Side-chain swaps in a minibinder against NATA1

The target was the N-acetyltransferase domain of L-ornithine N5-acetyltransferase NATA1 from Arabidopsis thaliana.

Target sequence: VFLLEISPSPFPTTHDASSPDFTPFLETHKVDLPIEDPDREKFLPDKLNDVVVAGFVLFFPNYPSFLAKQGFYIEDIFMREPYRRKGFGKLLLTAVAKQAVKLGVGRVEWIVIDWNVNAINFYEQMGAQVFKEWRLCRLTGDALQAIDKLN

Starting binder sequence: DARDRSFPVGDIDAGNSLDRSFDEVMYQYAEIARRPFEKNHDAGYAAVLAVLLKESLLDRGNDEQKERVLALFDALIEELRAQ

Modelled complex:
């Protein structure tokens, strides 16, 4: 998962100390305007500094397909209300794409509901291709359990 | 300024999210929220991540699902903040 952090002060330019389990992905972008955040106290990981977490992107590797290399699948991208519609979602999505390039992963995939025209337009402007001919099929709950009873 | 900060979640058994029920996603999110504390002893980031994951789930659940999210995540957040 990647977290989007917001600071009123410039972040240090030195990289974070890496742990044995991961290498941090760090990019810094200037924010032009102050953002009012009534809930900021809930999103301060360290109460001794002014770094607030604004949102996240959660992504996982896909299983290999017949003709495709490993990809990333974005399960969730979420931005807290004060930070929406300010271009921050693009930063998170771009960070996943850059991680894919760094690791040699061939694609980044996700789904979007068809009525969300604003999100679809945003993704297309980034260069994502929307496949309108594919359909998501889901078999769950009682219908899934009933399959076990078929002869 | 804005920056990304990563926490590794790759050792969680992540299935295809398209095949998971709401409750399966909810429990996976609770497991993911503990990672900054389990791996780095960073209870502050774990608590914040738990709040964020809770808010995302509350944006999309029905009323019964939201009650289960609140019960699970409010307890988790309290535990992490007590660290």
């Amino acid at each position: 998962v990647f977290l989007l952090e917001i600071s009123p002060s410039p972040f240090p330019t030195t990289h974070d100390a890496s742990s044995p389990d991961f290498t941090p992905f760090l990019e810094t972008h200037k924010v032009d305007l102050p953002i009012e955040d009534p809930d900021r106290e809930k999103f301060l990981p360290d109460k001794l500094n002014d770094v607030v977490v604004a949102g996240f992107v959660l992504f996982f590797p896909n299983y290999p397909s017949f003709l495709a290399k490993q990809g990333f699948y974005i399960e969730d991208i979420f931005m807290r209300e004060p930070y929406r519609r300010k271009g921050f979602g693009k930063l998170l999505l771009t960070a996943v794409a850059k991680q894919a390039v760094k690791l040699g992963v061939g694609r980044v995939e996700w789904i979007v509901i068809d009525w969300n025209v604003n999100a679809i337009n945003f993704y297309e402007q980034m260069g994502a291709q929307v496949f309108k001919e594919w359909r998501l099929c889901r078999l769950t709950g009682d219908a899934l359990q009933a399959i076990d009873k078929l002869n | 300024d804005a920056r990304d900060r990563s926490f590794p979640v790759g050792d969680i058994d992540a299935g295809n999210s398209l095949d998971r029920s709401f409750d399966e996603v909810m429990y996976q999110y609770a497991e993911i929220a503990r990672r900054p504390f389990e791996k780095n002893h960073d209870a502050g980031y774990a608590a914040v991540l738990a709040v964020l994951l809770k808010e995302s789930l509350l944006d999309r659940g029905n009323d019964e699902q939201k009650e289960r999210v609140l019960a699970l995540f409010d307890a988790l957040i309290e535990e992490l903040r007590a660290q």

None of these binders was made or tested, and all structures and binding effects were computed.

The first mutant, L53I, was predicted to hurt binding relative to the start, which remained the running best. In the binder's second helix, both leucine and isoleucine rested against target F56. Elsewhere, binder Y29 moved its hydrogen bond and packing from target D76 to E75. Isoleucine branches close to the backbone, so it may have fitted the helix less comfortably and disturbed nearby contacts.

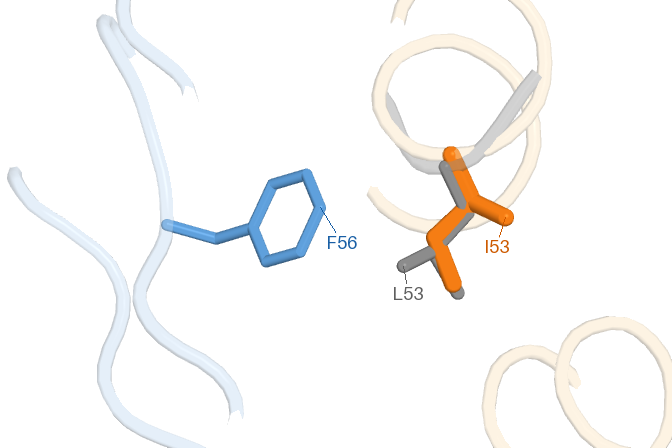
L53I beside target F56, with the old side chain gray, the new one orange and target residues blue. These views use one predicted model apiece and draw its polar contacts as dashes; the text counts only contacts that most of the models share.

Predicted affinity fell sharply with E55V, and the swap was dropped. Binder E55, also in the second helix, had lain against target F78. The mutant could not be placed reliably on the target, so its contacts were unknown. Valine's short reach and poor helix propensity were possible causes.

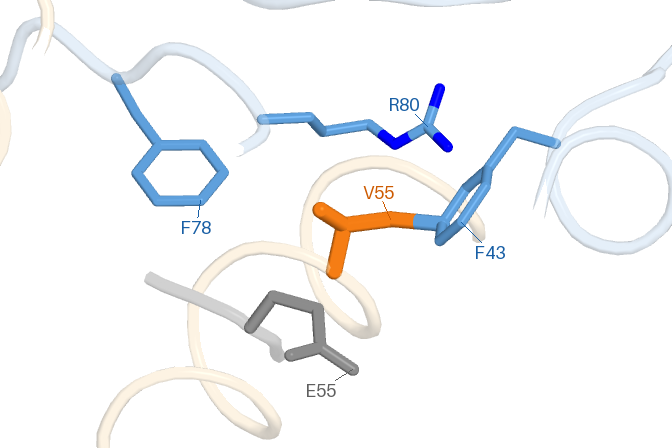
E55V with target F43, F78 and R80.

The D4I mutant came out far ahead in predicted affinity and became the running best. Aspartate, in the binder's strand, had only grazed a largely hydrophobic pocket. Isoleucine nestled among target F2, L4, F25, L91, L92 and A95, and its backbone hydrogen-bonded to that of target E27. Burying a charge is costly, so the gain probably came from supplying a nonpolar side chain that both fitted the pocket and favored a strand.

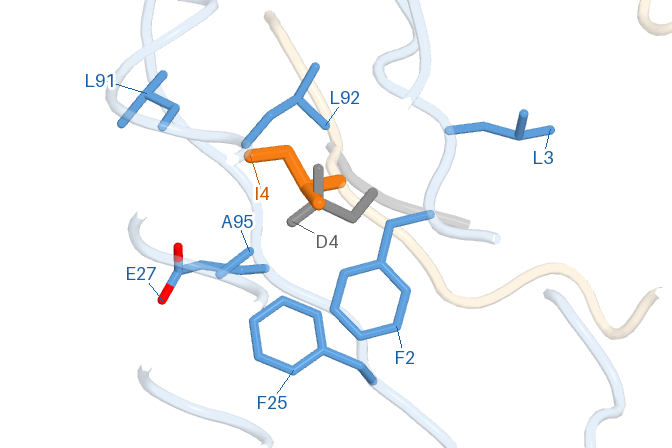
D4I with target F2, F25, E27, L91, L92 and A95.

D1M neither helped nor hurt modelled binding appreciably, so the running best stood. At the start of the binder's strand, methionine kept the backbone hydrogen bond to target S7 and the packing against T28 and K30, while adding F11 and H29. Touching more of the target was not enough in itself.

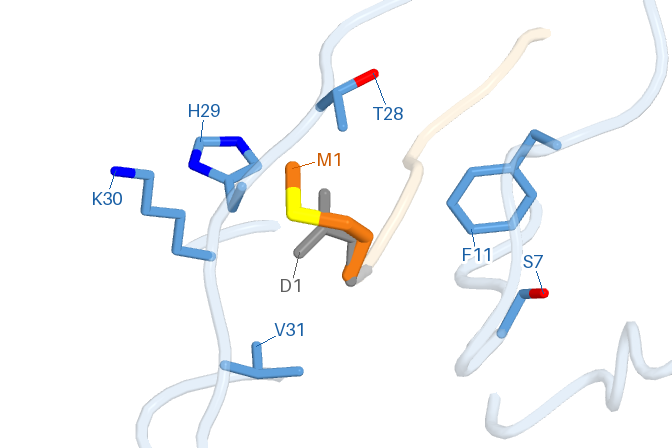
D1M with target S7, F11, T28, H29 and K30.

Computed affinity was roughly maintained after L18D, which was not kept. This binder loop residue lost its packing against target I111 and L136 but retained its backbone hydrogen bond to R138. Those hydrophobic contacts apparently contributed little, unlike the ones around binder position 4.

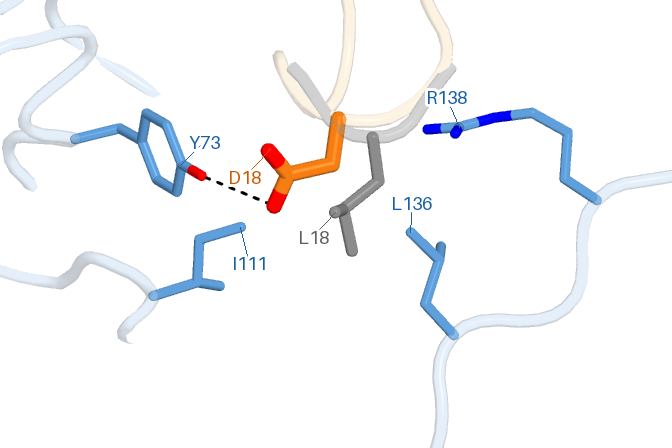
L18D with target Y73, I111, L136 and R138.

D1W/F7L came out behind the running best in predicted affinity and was set aside. Both binder strand positions kept their backbone pairing. Tryptophan added contacts with target S9 and F11, while leucine met target V1 and L3 as phenylalanine had. The contacts did not explain the loss, and neither swap could be blamed alone.

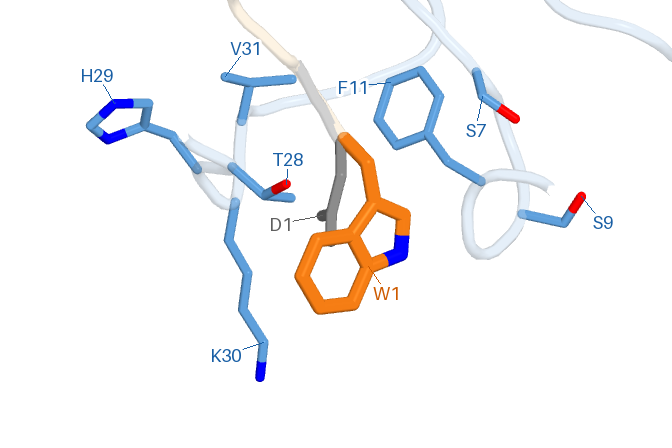
D1W with target S7, S9, F11, T28 and K30.

V48L hurt predicted binding badly and was discarded. In the binder's second helix, leucine touched the same target residues as valine: F43, P45 and V53. However, binder R81 lost its hydrogen bond to the backbone of target K42, and binder L18 lost contact with target L136. The larger side chain may have crowded a snug site and shifted the binder.

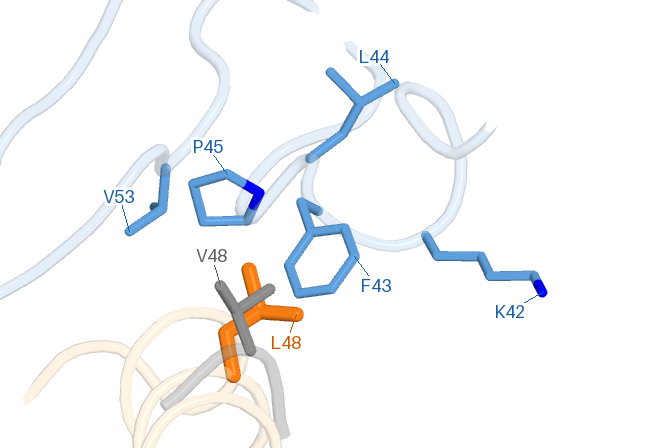
V48L with target K42, F43, P45 and V53.

Predicted affinity increased with D1M/D59E, and both swaps joined D4I in the running best. Methionine again added target F11 and H29. In the binder's second helix, glutamate preserved the salt bridge to target R84 and, being one carbon longer, also reached F78. Because D1M alone had changed little, the gain likely came from D59E, by itself or in concert with methionine.

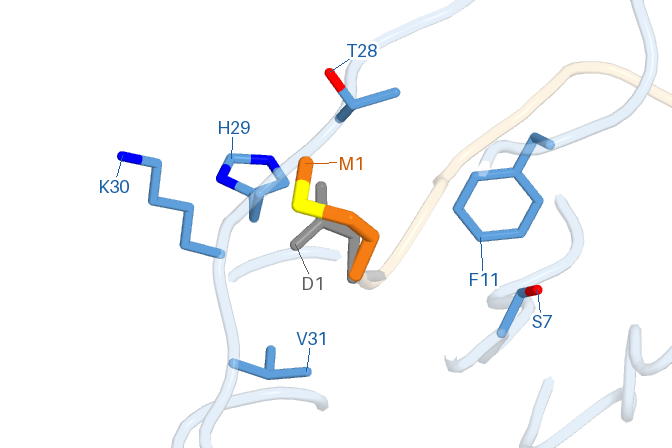
D1M with target S7, F11, H29, K30 and V31.

The A2S mutant came out about even in computed affinity and was not adopted. Serine kept the binder strand's backbone pairing with target H29 and its contact with V31, and added a hydrogen bond to the H29 backbone. A hydroxyl must give up water to make such a bond, which may have cancelled any benefit.

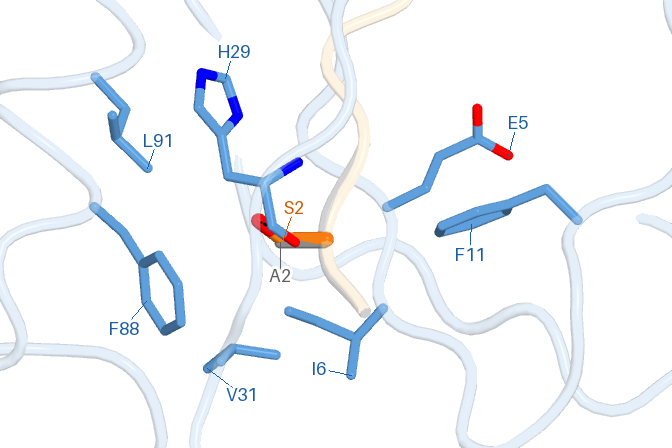
A2S with target H29 and V31 among the surrounding residues.

P36L was predicted to help binding and was carried into the running best. Proline, in the binder's first helix, had made no lasting contact with the target, and leucine only brushed target V1. So faint a contact hardly explained the gain. Proline lacks the backbone hydrogen used in helical hydrogen bonds, so replacing it may have steadied the helix.

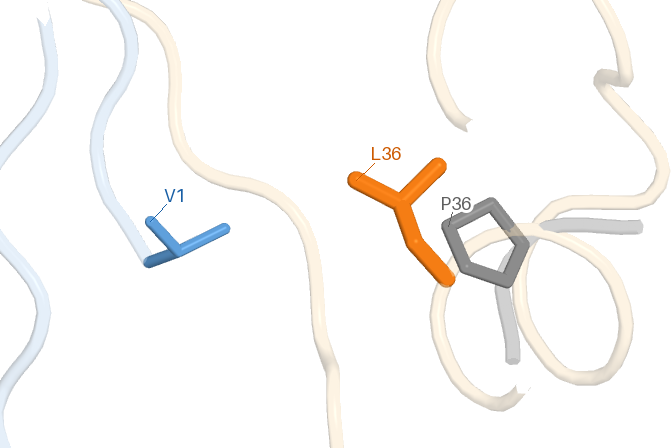
P36L with target V1.

Modelled affinity decreased steeply after I4R/E55K, leaving the running best unchanged. Arginine in the binder's strand formed a salt bridge with target E27 and hydrogen bonds with H29 and T94, but gave up F2, L4 and L92 and sat near the positive K98. Lysine in the second helix kept target F78 and added F43. Returning a charge to the hydrophobic pocket was a plausible cause, although the two swaps were not tried separately.

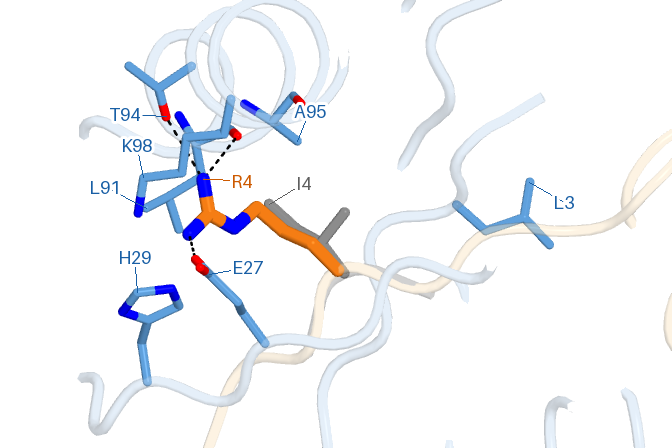
I4R with target E27, H29, L91, T94, A95 and K98.

Set against the running best, I12F was about level in predicted affinity and was not retained. Both side chains leaned on target F60 from a binder loop. The aromatic ring found no additional partner, which suggested that extra bulk had little to offer there.

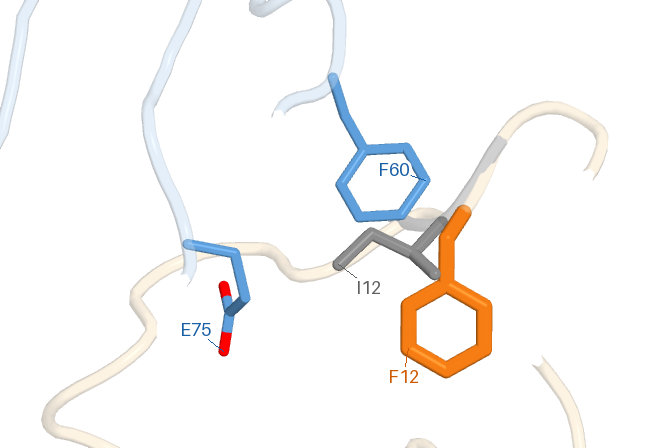
I12F with target F60 and E75.

A2S, tried again with P36L now present, made no clear difference to predicted binding and was again left out. The binder strand still paired with the backbone of target H29, but this time serine made no extra hydrogen bond and lost the contact with target V31. The similar outcomes suggested that neither detail mattered much.

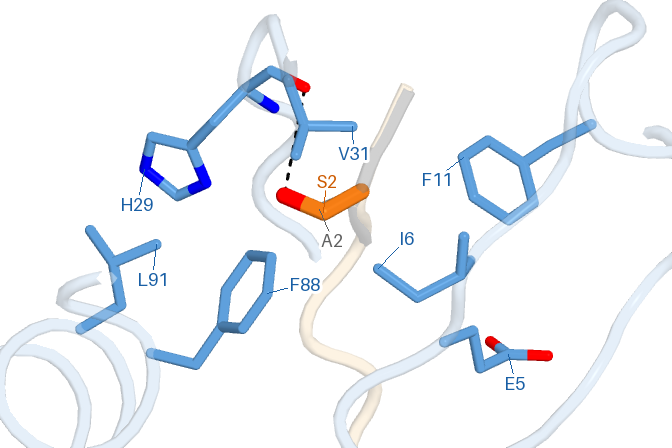
A2S with target E5, I6, F11, H29 and V31.

Expected affinity held roughly steady with P8D/Y29W, and neither swap was kept. Aspartate in the binder's loop touched target F22 as proline had. In the first helix, tryptophan retained packing against target L58, E75 and D76, while the hydrogen bond moved from D76 to E75. Binder E59 also lost contact with target F78. Both positions seemed tolerant, though opposing effects could have cancelled.

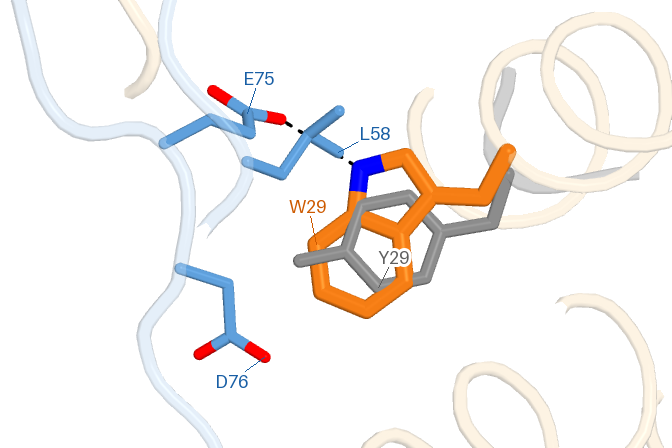
Y29W with target L58, E75 and D76.

M1E/I4F came out far behind the running best in predicted affinity and was rejected. Phenylalanine still touched much of the pocket, but lost target F2 and the backbone pairing with E27. Glutamate at the strand's start gave up target H29 and K30, gaining T28 and a hydrogen bond to the F11 backbone. The ring may have been too bulky for the strand to lie flat, but a cost from M1E could not be excluded.

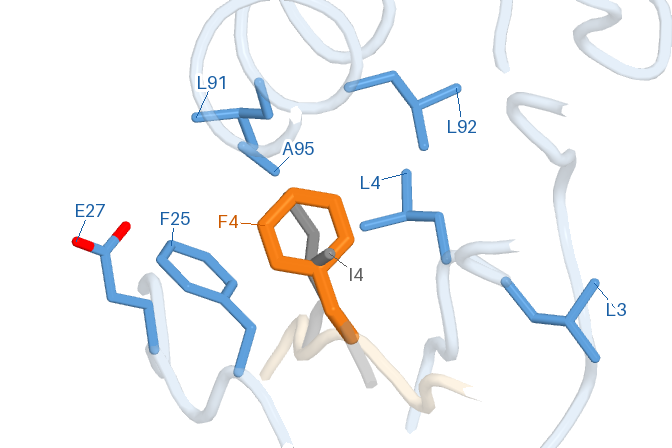
I4F with target L4, F25, E27, L91, L92 and A95.

E59K neither helped nor hurt computed binding noticeably, so glutamate stayed. From the binder's second helix, lysine still lay against target F78, but the salt bridge with R84 gave way to neighboring positive charges. That bridge therefore seemed dispensable. Length may have mattered more than charge, since both residues outreach aspartate, although P8D/Y29W had lost the same F78 contact without an evident penalty.

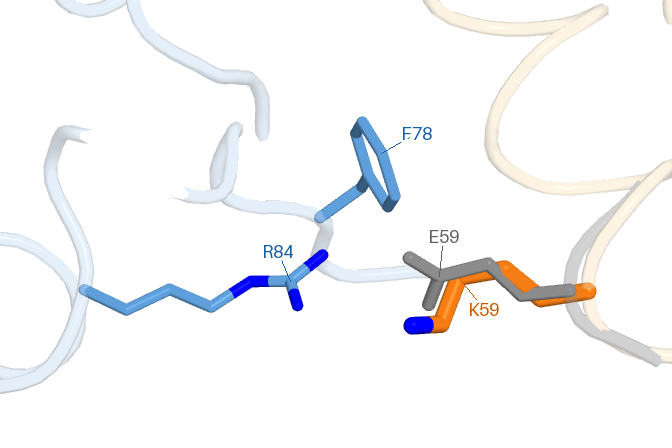
E59K with target F78 and R84.

The best design overall carried D1M/D4I/P36L/D59E and was predicted to bind far better than the start, in a confidently modelled complex.

Final binder sequence: MARIRSFPVGDIDAGNSLDRSFDEVMYQYAEIARRLFEKNHDAGYAAVLAVLLKESLLERGNDEQKERVLALFDALIEELRAQ

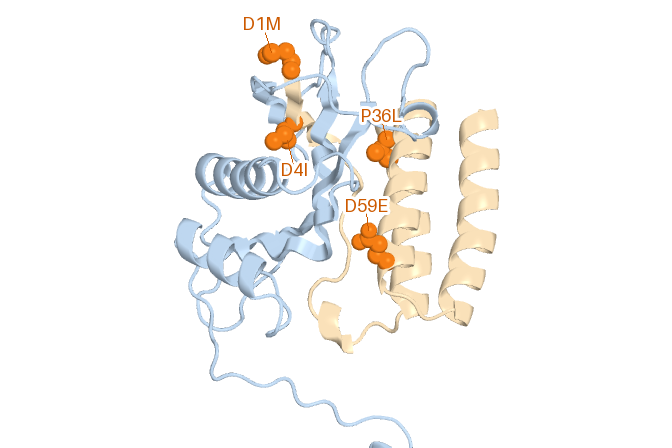
The whole final complex, with the target pale blue, the binder pale orange and the D1M/D4I/P36L/D59E side chains as orange spheres.

The predictions favored a binder whose opening strand paired through its backbone with target V1, L3, E5 and S7 on one side and F25, E27 and H29 on the other. Binder position 4 gave the largest gain, with isoleucine filling the pocket formed by target F2, L4, F25, L91, L92 and A95. Aspartate fared far worse there, as did double mutants carrying arginine or phenylalanine, which argued for a medium-sized aliphatic side chain and against charge or bulk.

The binder's second helix supplied the other main surface, with V48, L52, L53, E55 and S56 covering target F43, V53, F56 and F78. There the predictions favored valine over the larger leucine at binder position 48, leucine over isoleucine at 53, glutamate over valine at 55, and probably a long side chain of either charge at 59. In the first helix, they favored leucine over proline at 36. Single swaps at binder positions 1, 2, 12 and 18 changed little, and added contacts or hydrogen bonds were by themselves a poor guide to predicted affinity.